# Fitting a minibinder to an RpiR-type domain

An arginine sits on a helix of our target, its long hydrocarbon stem ending in a positive charge. The target is an HTH rpiR-type domain-containing protein from Bacillales, and our binder is a 63-residue helical miniprotein. Every structure and binding change you will hear about comes from computation, with nothing measured at the bench.

Here is the target: MTLNEQIKAKYIRLSKGQKIVAQYIIKQPKKITTESIARISEEIGVSESTIVRFCYAIDVNGFAALQERLRQDLKNPQVQQVESVLW

And here is the starting binder: MSLFENEENFSERDLAIFDRVYEEEKSELRRRFPGLSDRDIQKLFEAMWPRIVARIEREMEQQ

Modelled complex:
């Protein structure tokens, strides 16, 4: 199961701040893999604690683990194609 | 019911407790380990997360 699938499965129950984190990851996945949690917090206007709580809300054990999961998903185009609408 | 599954039910006071305790605990790690990188501090902080959440839950209950 990809990170985007985990996010989509939990999205409706996320808080407003956690939805902002989710949308940023979906729209800017490469930036998430390279930026510090402090930089992301500043960029999207949510606290670092909100970002960490988001990770656990989607069953990922912290921000470092989230970044690694996303790196692996971005390396595997077949996993990303499962997420795409292809017909 | 998990604390993380009811995020939208948190009051502004609850969120402020989360944010304050998060910053206090992270600042303490930086003071104790000033030579660690931001990445290593984050990993150490997240290894402590269960204890940090327990502190937050206690503070939410004190008032």
């Amino acid at each position: 199961m990809t990170l985007n699938e985990q996010i989509k499965a939990k999205y409706i129950r996320l808080s407003k701040g956690q939805k902002i984190v989710a949308q940023y990851i979906i729209k800017q996945p490469k930036k998430i893999t390279t930026e510090s949690i402090a930089r992301i917090s500043e960029e999207i206007g949510v606290s670092e604690s909100t970002i960490v709580r988001f990770c656990y809300a989607i069953d990922v054990n912290g921000f470092a683990a989230l970044q690694e999961r996303l790196r692996q998903d971005l390396k595997n185009p077949q996993v990303q194609q499962v997420e795409s609408v292809l017909w | 019911m998990s604390l993380f599954e009811n995020e939208e039910n948190f009051s502004e006071r609850d969120l402020a407790i989360f944010d304050r305790v998060y910053e206090e605990e992270k600042s303490e790690l930086r003071r104790r380990f000033p030579g660690l990188s931001d990445r290593d501090i984050q990993k150490l902080f997240e290894a402590m997360w269960p204890r940090i959440v327990a502190r937050i839950e206690r503070e939410m209950e004190q008032q």

That arginine is target R53. Each round mutates the parent, meaning the best binder so far, and is judged against it.

## K26P

Here's the takeaway for K26P: predicted binding deteriorates sharply. Binder K26, in helix 2, forms a salt bridge with target E48; with proline, no reliable complex emerges. Proline removes the charge and tends to break helices, and either could be responsible.

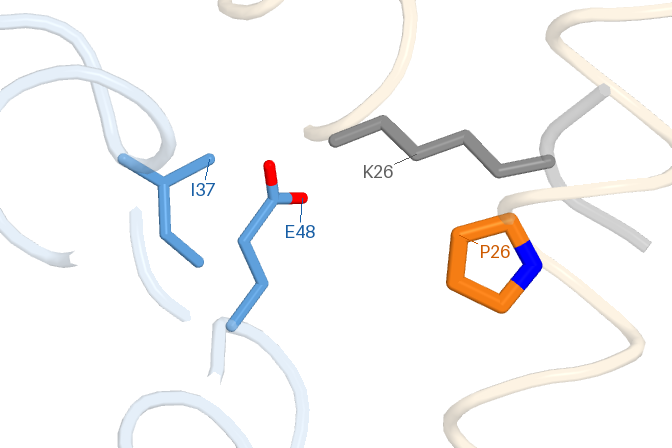
K26P beside target I37 and E48, with the old side chain gray, the new one orange and target residues blue. Here and below, any dashes link polar atoms that lie close in one sampled model; a bond that most other predictions lack is treated as absent in the text.

## E7R and E46R

We examine E7R with E46R, and the result is a large predicted loss. In helix 1, binder E7 pairs with target R53 and touches S15 and Q18. In helix 3, binder E46 meets target G62 and hydrogen-bonds to the F63 backbone. The double charge reversal leaves no dependable pose, so we cannot apportion blame.

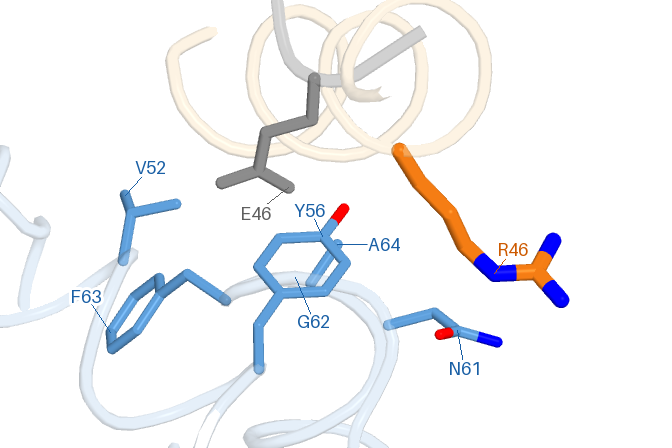
E46R near target G62, F63 and A64.

## F18L

Modelled binding after F18L: reduced. Both side chains lie against target R53 from binder helix 2, and binder E7 even gains a hydrogen bond to target Q18. The contacts don't explain the drop, though a flat ring may cover arginine better.

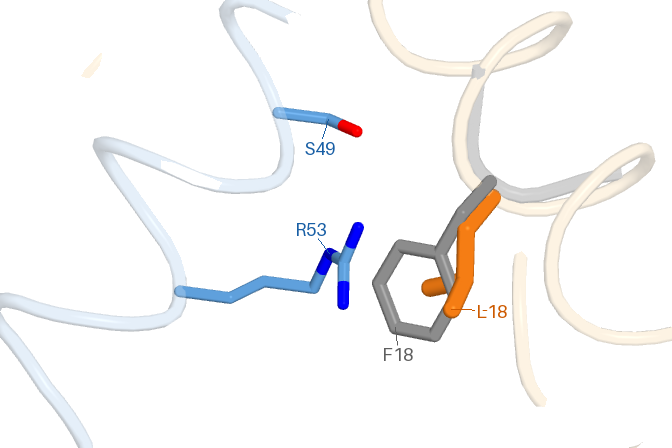
F18L with target S49 and R53.

## E7I

With E7I in place, the binder is predicted to hold the target more tightly. Position 7 gives up its salt bridge and nestles against target R53, Y56 and A57. The pose shifts: binder L15 reaches R53, and binder F18 extends to target S49 and V52. Binder D19 loses its hydrogen bond to target S47, and binder E46 its links to G62 and the F63 backbone. Nonpolar packing apparently outweighs those losses. I7 enters the parent.

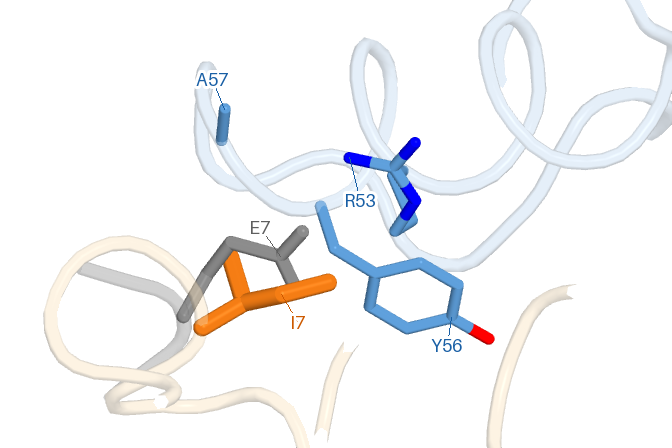
E7I with target R53, Y56 and A57, the old binder laid onto the new pose.

## Y22N and Q42T

Now we look at Y22N with Q42T. The predicted call: much weaker binding. Binder Y22, in helix 2, covers target E48, S49 and V52 and hydrogen-bonds to E48. Binder Q42, in helix 3, touches target I37 and F63 and hydrogen-bonds to the I37 backbone. The variant has no trustworthy pose, perhaps because the shorter side chains cannot reach.

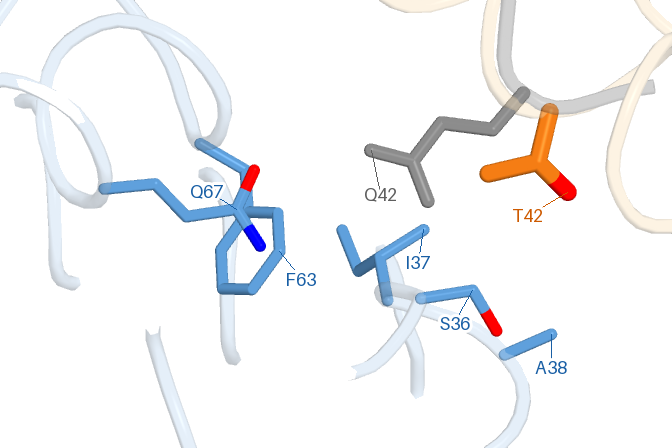
Q42T near target I37 and F63.

## E23D and R39A

We compute E23D with R39A against the parent, and binding comes out flat. Binder position 23, in helix 2, makes no lasting contact either way. Binder R39, in helix 3, hydrogen-bonds to the target T34 backbone, while alanine only grazes S36. That bond seems dispensable, and the parent stays.

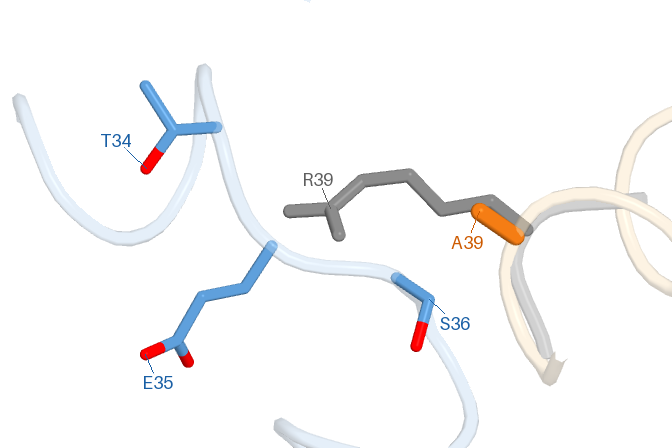
R39A beside target T34, E35 and S36.

## F18S and Y22D

The takeaway for F18S with Y22D: predicted binding falls steeply. The binder's rings together cover target E48, S49, V52 and R53; with small polar replacements, no convincing complex forms. Lost packing is a likely cause, and aspartate may also repel E48.

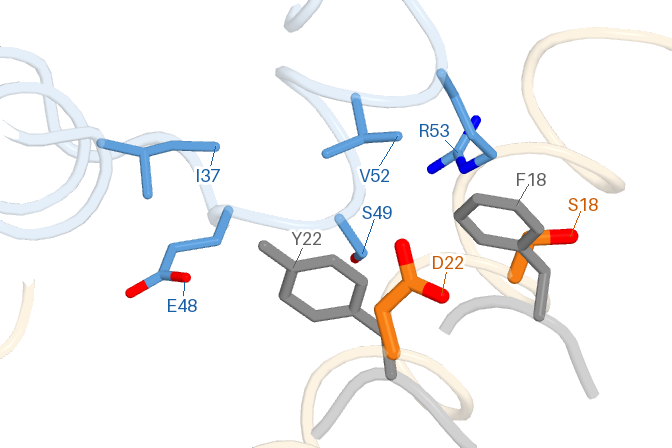
Y22D and F18S laid onto the earlier pose, with target E48, S49, V52 and R53.

## E8L and R39L

For E8L with R39L, the result is a predicted gain over the parent. In binder helix 1, E8 only brushes target R13, whereas leucine settles against R13 and A57. Binder L39 trades the T34 hydrogen bond for contact with S36, in a target loop. Added nonpolar contact plausibly helps, and both leucines carry forward.

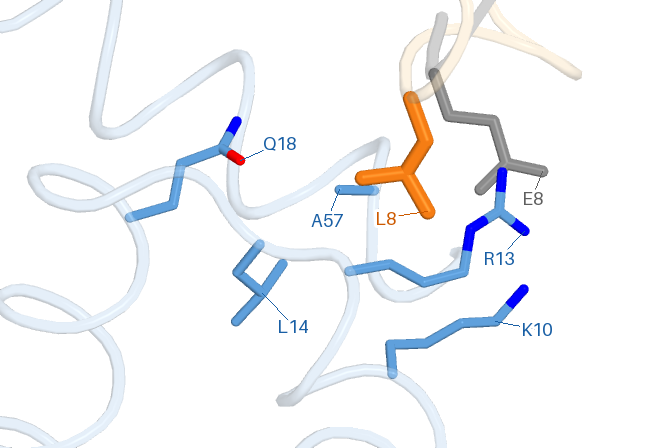
E8L near target R13 and A57.

## I7V and L8E

Predicted binding after I7V and L8E: reduced. Binder V7 still meets target R53, Y56 and A57, but E8 lets go of A57 and scarcely reaches R13. That points toward position 8, although the mutations come together.

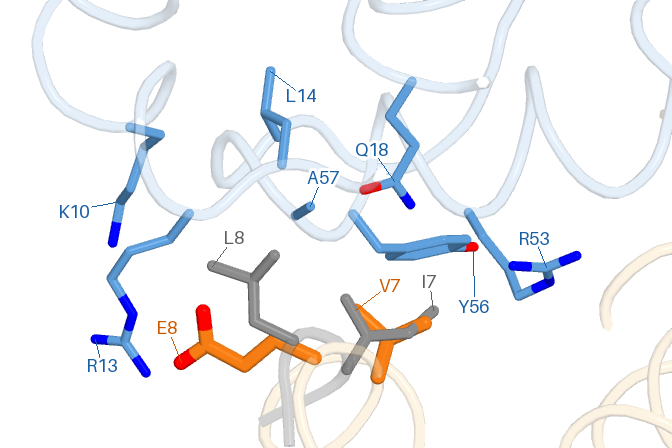
I7V and L8E with target R13, R53, Y56 and A57.

## F4L and L15V

Given F4L and L15V, the binder is expected to bind more tightly. Binder L4, in helix 1, keeps phenylalanine's contact with target Y56, while V15, in helix 2, draws back to the fringe of R53. The contacts offer no clear explanation. Both mutations join the parent.

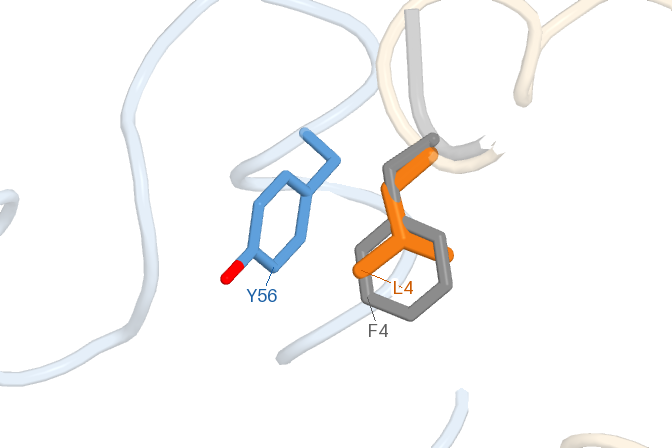
F4L beside target Y56.

## L8F and E23K

Next come L8F and E23K, and the predicted call is weaker binding. Binder F8 retains target R13 and A57 and adds K10, binder E46 picks up target A64, and position 23 remains out of contact. More contact need not mean a better fit: the ring may be awkward, or the new lysine unfavorable near a basic surface.

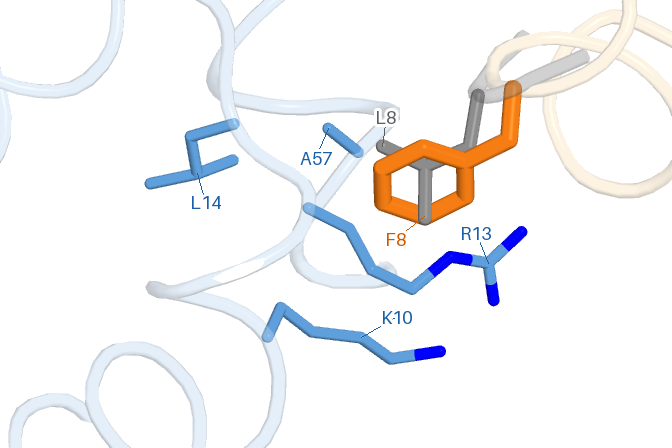
L8F with target K10, R13 and A57.

## L8G and F18L

Computed against the parent, L8G with F18L is strongly negative for binding. Binder G8 loses target R13 and A57, L18 keeps R53 but loses S49 and V52, and I7 slips off A57. Packing thins in both helices, and glycine may also loosen helix 1.

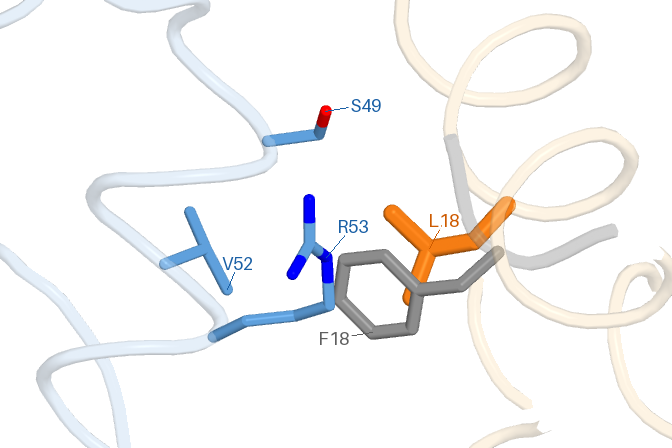
F18L with target S49, V52 and R53.

## I7R and L8Y

Here's the takeaway for I7R with L8Y: predicted binding deteriorates badly. Binder R7 leaves target R53 and only skims Y56 and A57. Binder Y8 retains target R13 and A57 and hydrogen-bonds to K10, and binder F10 reaches R53. These additions apparently cannot offset losing isoleucine and putting a positive charge near R53, though the bulky tyrosine may share the blame.

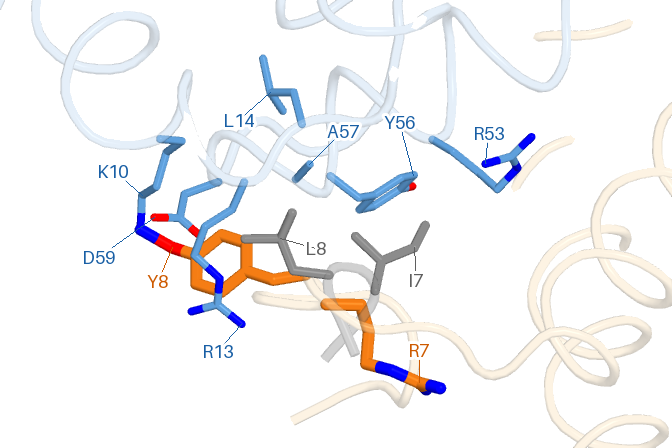
L8Y and I7R with target K10, R13, R53, Y56 and A57.

## E12D

We examine E12D and find predicted parity with the parent. Neither acid at this spot in binder helix 2 holds a contact with the target, so a neutral result makes sense. E12 stays.

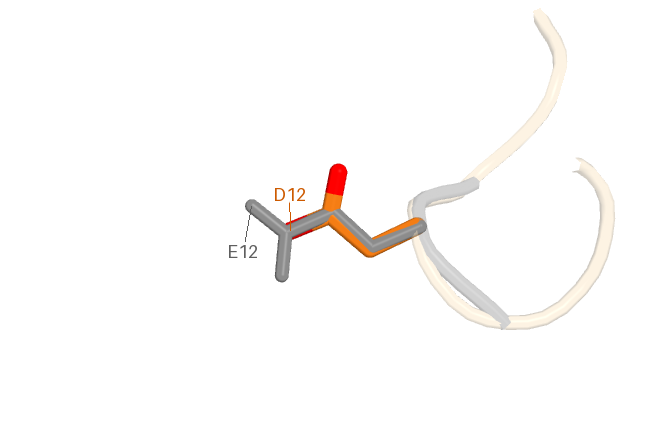
E12D, with no target residue close enough to be drawn.

## I7V and Y22F

Modelled binding after I7V and Y22F: about unchanged. Binder V7 loses target A57, and F22 loses the E48 hydrogen bond while still covering E48, S49 and V52. Elsewhere, binder F10 gains R53, F18 loses V52 and Q42 loses F63. This suggests the ring at 22 matters more than its hydroxyl, and that L8E drove the earlier loss alongside I7V. The parent stands.

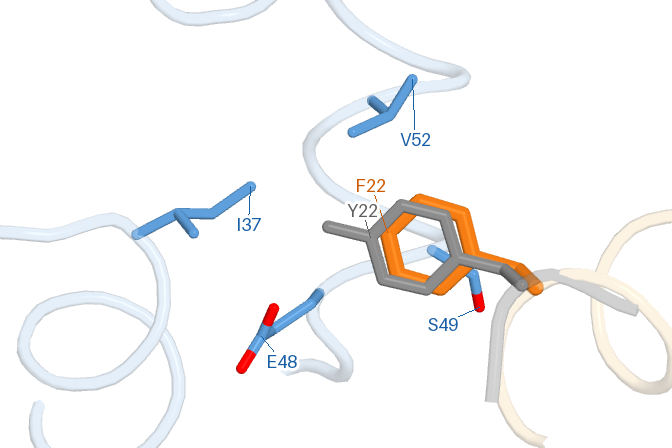
Y22F with target E48, S49 and V52.

## N9D and M60I

With N9D and M60I, the binder is predicted to grip more tightly. Binder N9, in helix 1, has no steady partner, but aspartate forms a salt bridge with target R13. Position 60, in helix 3, stays off the target, while binder Q42 gains target S36. The salt bridge is the likelier contributor, though it isn't tested alone. Both mutations are kept.

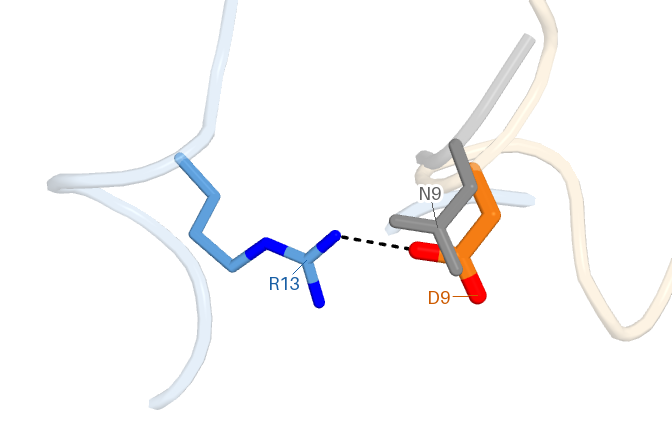
N9D beside target R13.

## What this target wants

The best design carries F4L, E7I, E8L, N9D, L15V, R39L and M60I. Its modelled interface is confident, and its predicted binding far exceeds the starting binder's.

Here is its sequence: MSLLENILDFSERDVAIFDRVYEEEKSELRRRFPGLSDLDIQKLFEAMWPRIVARIEREIEQQ

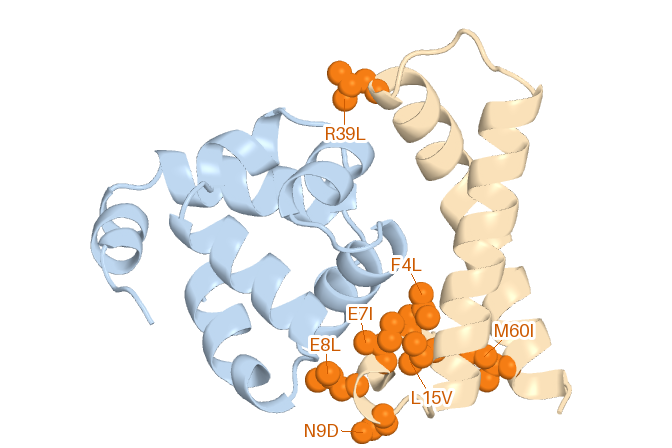
The final complex, target pale blue and binder pale orange, with side chains that differ from the start as orange spheres.

In binder helix 1, the predictions favor medium-sized aliphatic side chains: leucine at 4 against target Y56, isoleucine or perhaps valine at 7 against R53, Y56 and A57, and leucine at 8 against R13 and A57. An acid at 9 can then pair with R13.

In helix 2, they favor aromatic rings at 18 and 22 over target E48, S49, V52 and R53, with binder D19 pairing with R53 and K26 with E48. In helix 3, binder L39 and Q42 meet the target around S36 and I37, and the untested W49 lies against V52 and Y56.

The predictions disfavor proline at 26 and leucine at 18. Judging from paired mutations, also avoid arginine at 7, small polar residues at 18 and 22, and glycine, glutamate or aromatic rings at 8. Above all, they favor covering this target's arginines with well-fitted nonpolar side chains and placing acids alongside.